Biochemist: The target is a PilZ domain-containing protein from Marinobacter: MEHRLSKRIPGRVSLLVFKRGMPVATGLVQDASRRGVFVATDYDDVKLNQTVELELYYPDRTMESLRRLKAHVVRKSEQGIGLDFDMVENDALCIAHLLQWLQQHPKAQRHYSPMH

The starting binder is a nanobody: QVQLVESGGGMVQPGGSLRLSCAASGFTFSDYVLSWVRRAPGKGPEWVSVIWPDDDYTSYADSVEGRFTISRDNAKNTLYLQMNSLKPEDTALYYCARGPVANTRSSRFYWGQGTQVTVSS

Predicted starting complex, target first:
Amino acid sequence: MEHRLSKRIPGRVSLLVFKRGMPVATGLVQDASRRGVFVATDYDDVKLNQTVELELYYPDRTMESLRRLKAHVVRKSEQGIGLDFDMVENDALCIAHLLQWLQQHPKAQRHYSPMH
Amino acid sequence: QVQLVESGGGMVQPGGSLRLSCAASGFTFSDYVLSWVRRAPGKGPEWVSVIWPDDDYTSYADSVEGRFTISRDNAKNTLYLQMNSLKPEDTALYYCARGPVANTRSSRFYWGQGTQVTVSS
């Protein structure tokens, strides 16, 4: 059960998306788990199973080596791209640091709907 | 109109230095992610460096880290790349790129025309 139920942690982390070594978009981590991440972006020129690289921007200037993740595309939507860390090589500390950052900076407390 | 004009390229011997400049206009310079990208003859584009707003968060490709320094002068709307200890493999057309506004979900990158750097004996 535990290995199949990765809790997705919501949040907001700015990033650059790299395709084949080139920056192609900015985006925002919308949520993540040990197994993957959803990136809100308007960039749609990716294919399912294509590998991308993410450079995360943490405002507290975390170590360079903890800011780069590789993932492959498992879902595309108008809201962004779903990415999976499975079958790609990542430093486990990079994923753990992302999850820790999201837990310490929850998204829900920062958004208000305007009054109509 | 967004404009990016690179300059400062030229021919230099291995071990030499060059400073590239990118004069920008037509947008609020200080809000944007900015980057240098290069294209060597017969090769695809290669990312070189990025600078996030506030000028204190930079990142480099492994091939140039320790030799190249990206910086910006927001008062002059100018992006710089200081290139030291140049090698023949640094020979390329170098482009200034304006990425999106930071903390957005945009995919719009704007490119300059490039400035040629040639490193040879």

Where do they meet?

Structural biologist: Mostly along the target's strands. With each chain numbered sequentially, rather than by an antibody scheme, CDR2 covers target Leu16, Glu55 and Tyr57, CDR3 runs past target Thr26 and Asp42, and the framework rests on target Phe18, Met22 and Pro23. All structures and binding outcomes here are computed, not measured.

Biochemist: What does the swap S106G do in CDR3?

Structural biologist: Ser106 hydrogen-bonds through its backbone to target Thr26. With glycine, predicted binding is improved, and this becomes the best design so far. Gly106 only grazes the target, and binder Ser107 loses a backbone bond to target Asp42, so the contacts don't explain the gain.

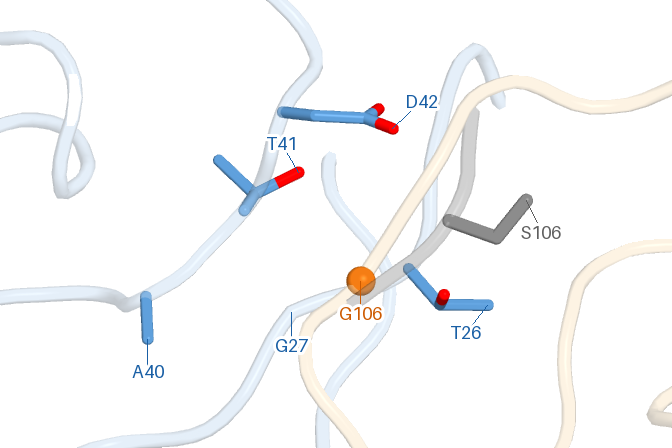
S106G near target Thr26 and Asp42, with the old side chain gray, the new one orange and target residues blue. Throughout, dashed lines are the polar contacts of just the one model drawn; a bond that most other predictions lack is treated as absent in the text.

Biochemist: And adding V50A with G106N?

Structural biologist: Val50 in CDR2 rests against target Leu16, while Gly106 makes little contact. The predicted loss is large, so neither swap stays. No reliable pose emerges. Alanine may cover the leucine poorly, but the two effects can't be separated.

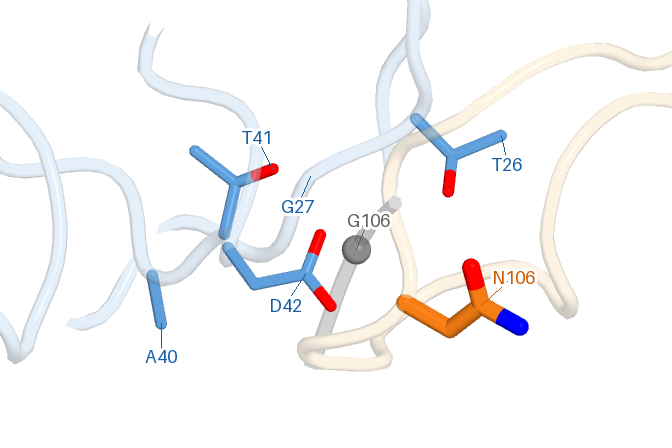
G106N laid onto the earlier design's pose, near target Thr26, Thr41 and Asp42.

Biochemist: What about N103E?

Structural biologist: Asn103 in CDR3 hydrogen-bonds to target Ser14 and, through its backbone, to target Arg12. Predicted binding is weaker, so asparagine remains. Glutamate keeps only the backbone bond, and its charge may suit this spot poorly.

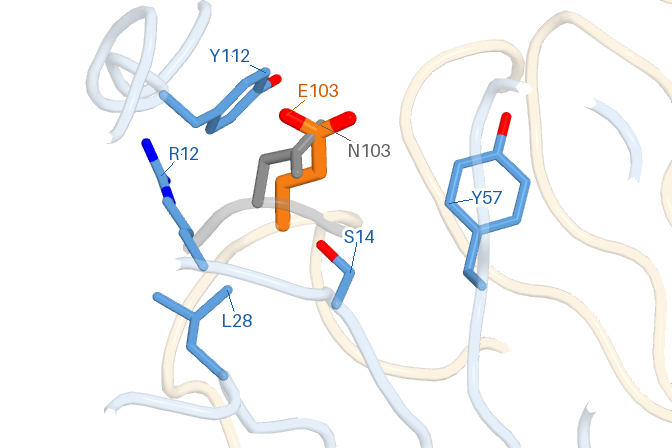
N103E beside target Arg12, Ser14 and Leu28.

Biochemist: How do D31N, G99A and A102G fare together?

Structural biologist: Asp31 in CDR1 and Gly99 and Ala102 in CDR3 have no lasting target contact. This variant gives a large predicted gain and becomes the best design so far. Ala99 and Gly102 brush the target, while Asn31 stays clear. Binder Pro100, Gly106 and Ser107 gain hydrogen bonds to target Thr26, Asp42 and Thr41, respectively, though some other contacts go. CDR3 may settle differently, but no single swap can take the credit.

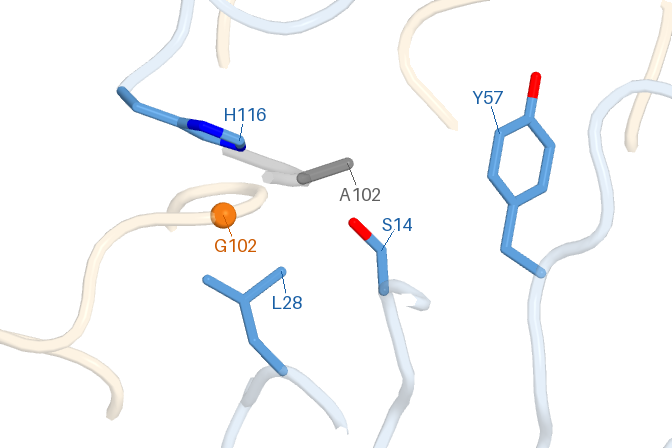
A102G near target Ser14, Leu28 and Tyr57.

Biochemist: What happens with D55P and G106K?

Structural biologist: Asp55 in CDR2 has no steady partner, and the Gly106 backbone bonds to target Asp42. The pair is computed to be favorable, and both carry forward. Lys106 keeps that bond, and Pro55 stays off the target. Binder Asp54 now meets target Tyr57, while the binder's own Tyr57 trades a hydrogen bond with target Arg67 for one with the backbone of target Tyr58. Proline may stiffen CDR2 helpfully, though its effect isn't isolated.

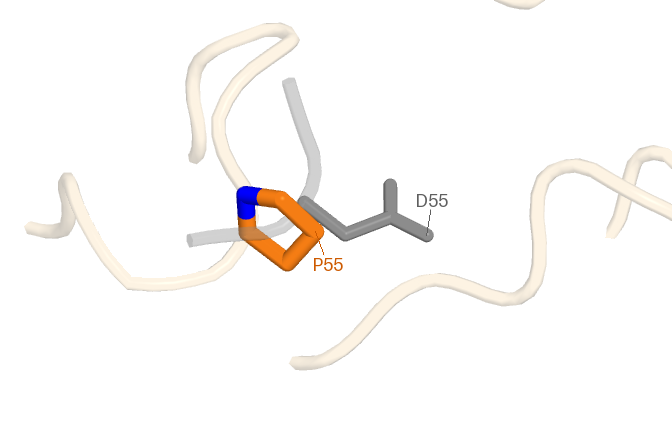
D55P, with no target residue close enough to be drawn.

Biochemist: And V101M with T104W, both in CDR3?

Structural biologist: Val101 touches target Tyr57. Thr104 lies against target Leu28 and Ala40 and pairs backbones with target Asp42. Predicted binding is essentially unchanged, and neither is kept. Met101 also reaches target Ser14, while Trp104 moves toward target Thr41 and retains the backbone bond, which may matter more than side-chain size.

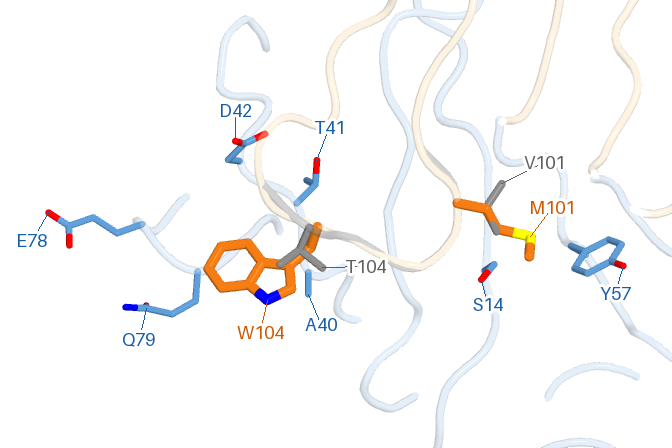
T104W and V101M near target Ser14, Thr41, Asp42 and Tyr57.

Biochemist: What of V33M, G102L and R108I?

Structural biologist: Val33 in CDR1 contacts target Leu16, and Gly102 skims target Ser14 and Leu28. Arg108 in CDR3 lies on target Tyr43 and forms a salt bridge with target Asp44. Predicted binding is greatly reduced, so the set is dropped. Met33 and Leu102 add contacts around target Thr26, but Ile108 loses its partners, the pose shifts, and binder Trp52 leaves target Leu16 and Glu55. The added bulk may push the nanobody out of place.

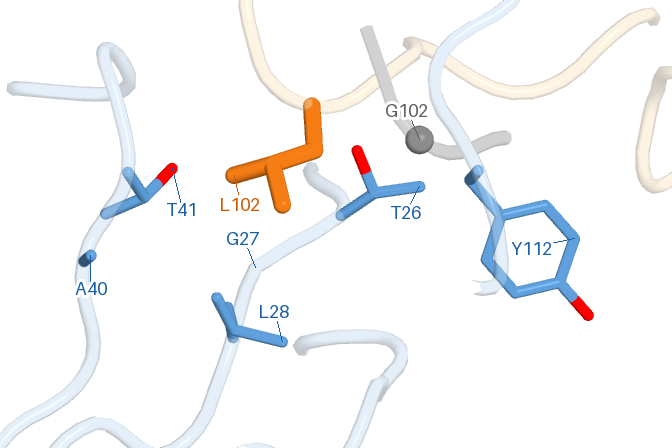
G102L near target Thr26, Gly27 and Leu28, with the old binder laid onto the new pose.

Biochemist: How about T104Y alone?

Structural biologist: Thr104 again starts against target Leu28 and Ala40, bonded to target Asp42. Expected affinity is about the same, so threonine stays. Tyrosine keeps the backbone pairing and adds hydrogen bonds to target Ser14 and Gly27. Such bonds replace ones with water, which may be why they bring no net benefit.

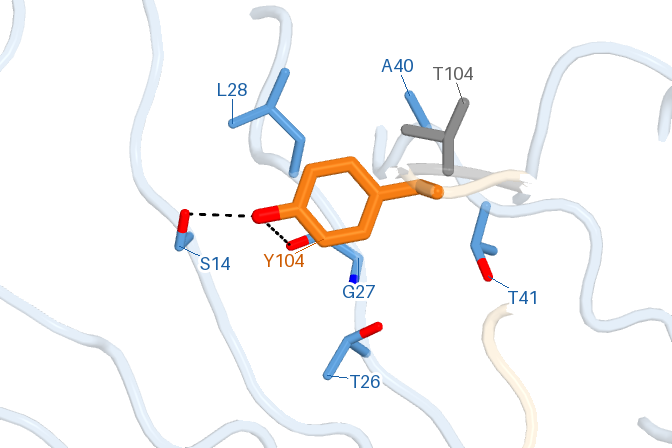
T104Y beside target Ser14, Gly27 and Leu28.

Biochemist: And V33Y?

Structural biologist: Val33 sits against target Leu16. Tyrosine is expected to reduce affinity sharply and is set aside. It keeps that contact and reaches target Thr26, but binder Trp52 loses its bond to target Glu55, and binder Asp54 leaves target Tyr57. The ring probably crowds CDR2, as methionine here may also do.

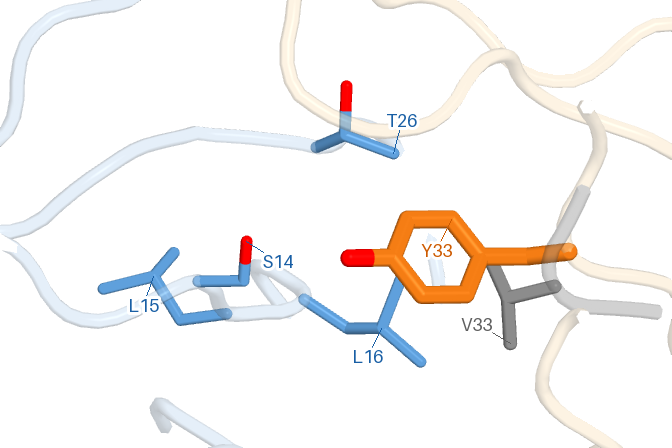
V33Y near target Leu16 and Thr26.

Biochemist: What do W52F and S59N do in CDR2?

Structural biologist: Trp52 spans target Ser14, Leu15, Leu16 and Tyr57, and both it and Ser59 hydrogen-bond to target Glu55. Predicted binding is far weaker, so both originals remain. The variant can't be placed with confidence. Phenylalanine is smaller and lacks tryptophan's hydrogen-bond donor, a plausible cost, though Asn59 may contribute too.

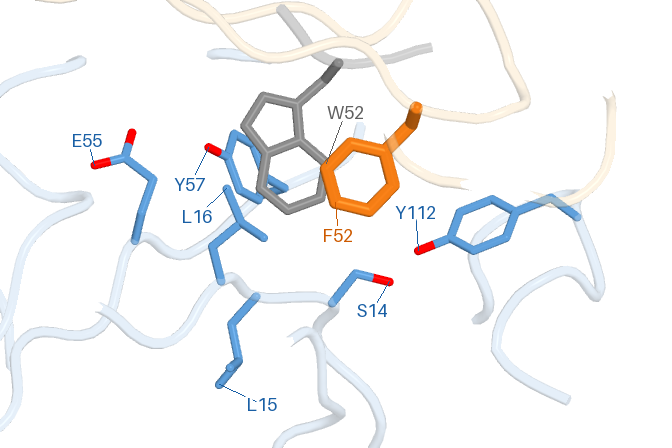
W52F beside target Leu16, Glu55 and Tyr57.

Biochemist: What about R108W?

Structural biologist: Arg108 contacts target Tyr43 and pairs with the charge of target Asp44. Predicted binding holds roughly level, and arginine stays. Tryptophan lies against target Tyr43 and Asp45, suggesting that the salt bridge is dispensable or that new packing offsets its loss.

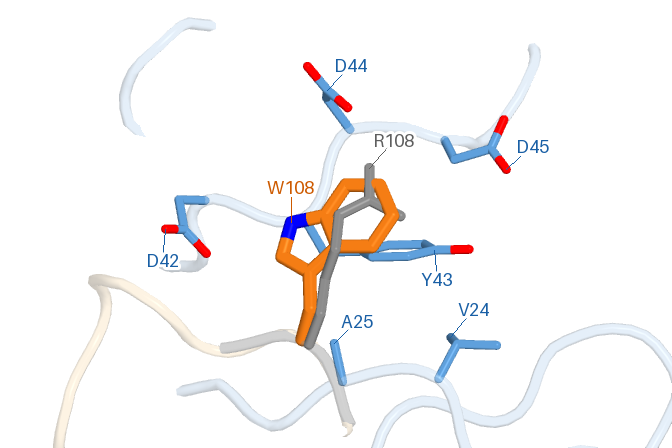
R108W near target Tyr43, Asp44 and Asp45.

Biochemist: And next door, S107R?

Structural biologist: Ser107 pairs backbones with target Thr26 and hydrogen-bonds to target Thr41 and Asp42. The swap is computed to be unfavorable and isn't kept. Arg107 finds no steady partner, the pose moves, and other CDR3 backbone bonds break. Arginine is probably too long for this niche.

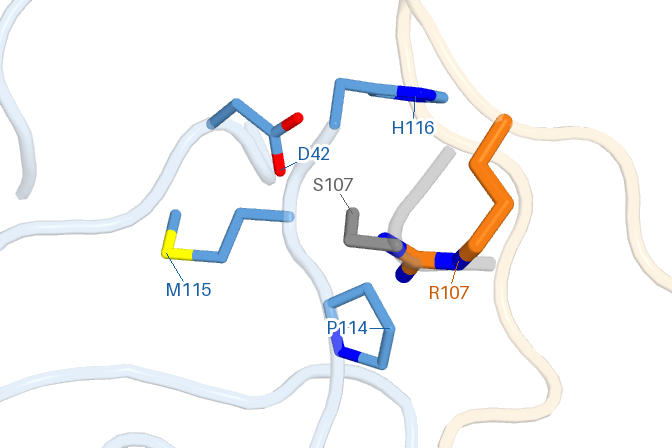
S107R with target Asp42, Pro114 and His116, the old binder laid onto the new pose.

Biochemist: How does N103T compare?

Structural biologist: In the best design so far, Asn103 only brushes target Thr26. Threonine brings a predicted gain and carries forward. It settles against target Pro114, and binder Ala99 closes onto target Thr26. Its methyl group may suit the proline ring, with the hydroxyl perhaps helping to orient it.

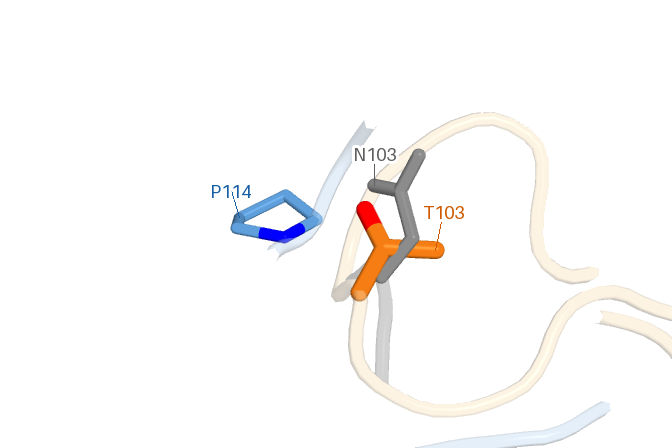
N103T beside target Pro114.

Biochemist: What about S59H with G102H?

Structural biologist: Ser59 hydrogen-bonds to target Glu55 and Arg68, and the Gly102 backbone to target Arg12. Predicted binding is reduced, so neither is adopted. The histidines keep those bonds and add packing, but binder Pro53 and Asp54 lose contacts with target Tyr57, as does binder Ala99 with target Thr26. Fitting the larger rings may unsettle both loops.

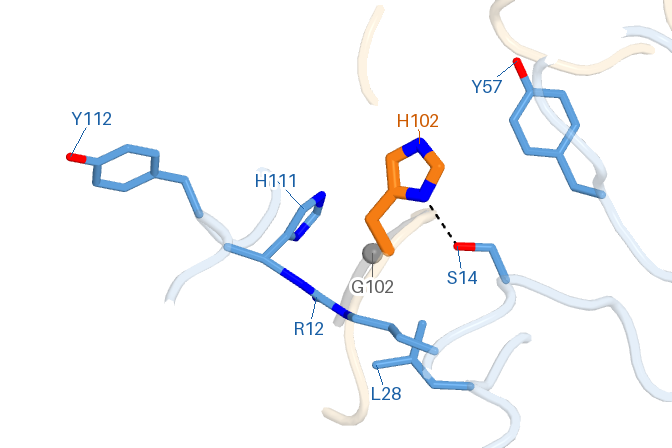
G102H among target Arg12, Ser14, Tyr57 and His111.

Biochemist: And N31Y, T103V and R108Y together?

Structural biologist: Asn31 has no steady contact, Thr103 touches target Pro114, and Arg108 rests on target Tyr43. The result is a predicted loss, and the set is dropped. Tyr31 stays clear, Val103 leaves the proline, and Tyr108 makes only glancing contact. Valine resembles threonine in shape, so the hydroxyl may matter, but the other swaps cloud that inference.

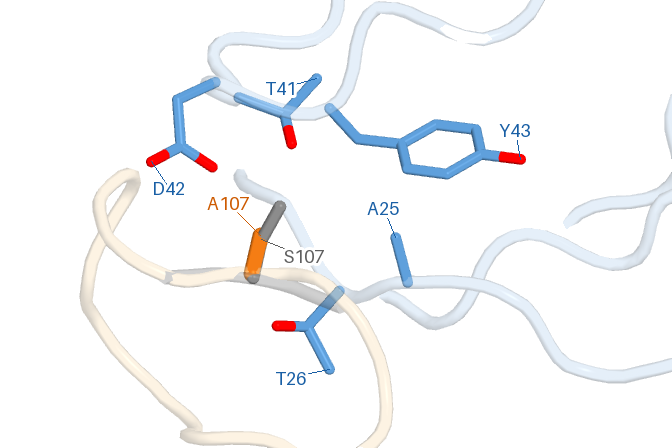
S107A near target Thr26, Thr41 and Asp42.

Biochemist: What do N31R and S107A give?

Structural biologist: Asn31 sits off the target, while Ser107 hydrogen-bonds to target Thr26, Thr41, Asp42 and Tyr43. Predicted binding is about unchanged, and the best design so far stands. Arg31 reaches target His116. Ala107 loses the hydroxyl's bonds but keeps the backbone ones, so small size may be what counts, unless Arg31 masks a cost.

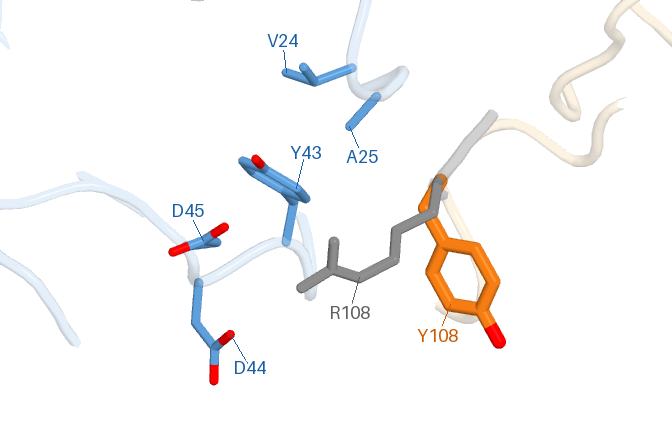
R108Y near target Val24, Ala25 and Tyr43.

Biochemist: What does F109W do?

Structural biologist: Phe109 in CDR3 nestles among target Leu16, Pro23, Val24 and Ala25, pairing backbones with that valine. The swap is computed to be strongly unfavorable, so phenylalanine stays. Trp109 loses target Leu16 and Ala25, and the pose shifts. This hydrophobic patch seems too tight for the larger ring.

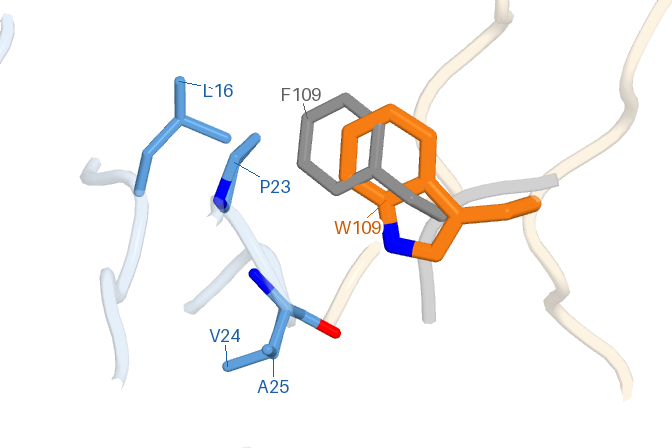
F109W among target Leu16, Pro23, Val24 and Ala25.

Biochemist: Which design ranks highest overall?

Structural biologist: The one carrying D31N, D55P, G99A, A102G, N103T and S106K, the last by way of glycine. Its predicted binding is far stronger than the starting design's, and its interface is modeled with confidence: QVQLVESGGGMVQPGGSLRLSCAASGFTFSNYVLSWVRRAPGKGPEWVSVIWPDPDYTSYADSVEGRFTISRDNAKNTLYLQMNSLKPEDTALYYCARAPVGTTRKSRFYWGQGTQVTVSS

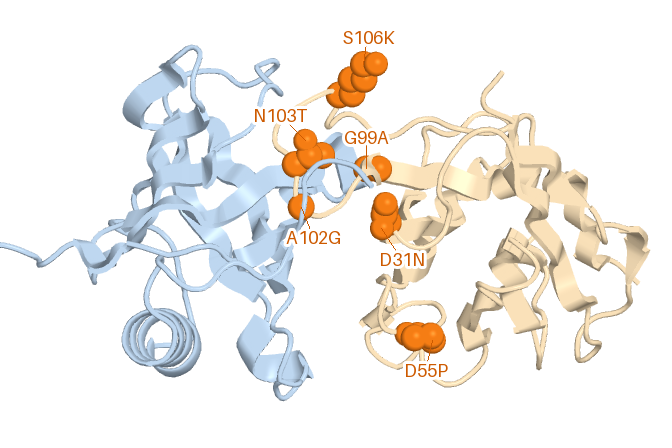
The final complex, with the target pale blue, the binder pale orange and side chains that differ from the start as orange spheres.

Biochemist: So what does this target want from a binder?

Structural biologist: The predictions favor a closely fitted hydrophobic center, with binder Val50, Trp52 and Phe109 around target Leu16, and the framework covering target Phe18, Met22 and Pro23. Beside it, binder Trp52 and Ser59 supply hydrogen bonds to target Glu55.

In CDR3, they favor backbone bonds to target Thr26 and Asp42, with small residues at binder positions 99, 102 and 107 and threonine at 103. Binder positions 104 and 108 can accept large aromatics without a predicted gain.

They argue against tyrosine at binder position 33, glutamate at 103, arginine at 107 and tryptophan at 109 and, less certainly, against bulk at 102 or smaller side chains at 50 and 52. A larger side chain often adds contacts of its own while costing its neighbors theirs, so judge each swap across the whole interface.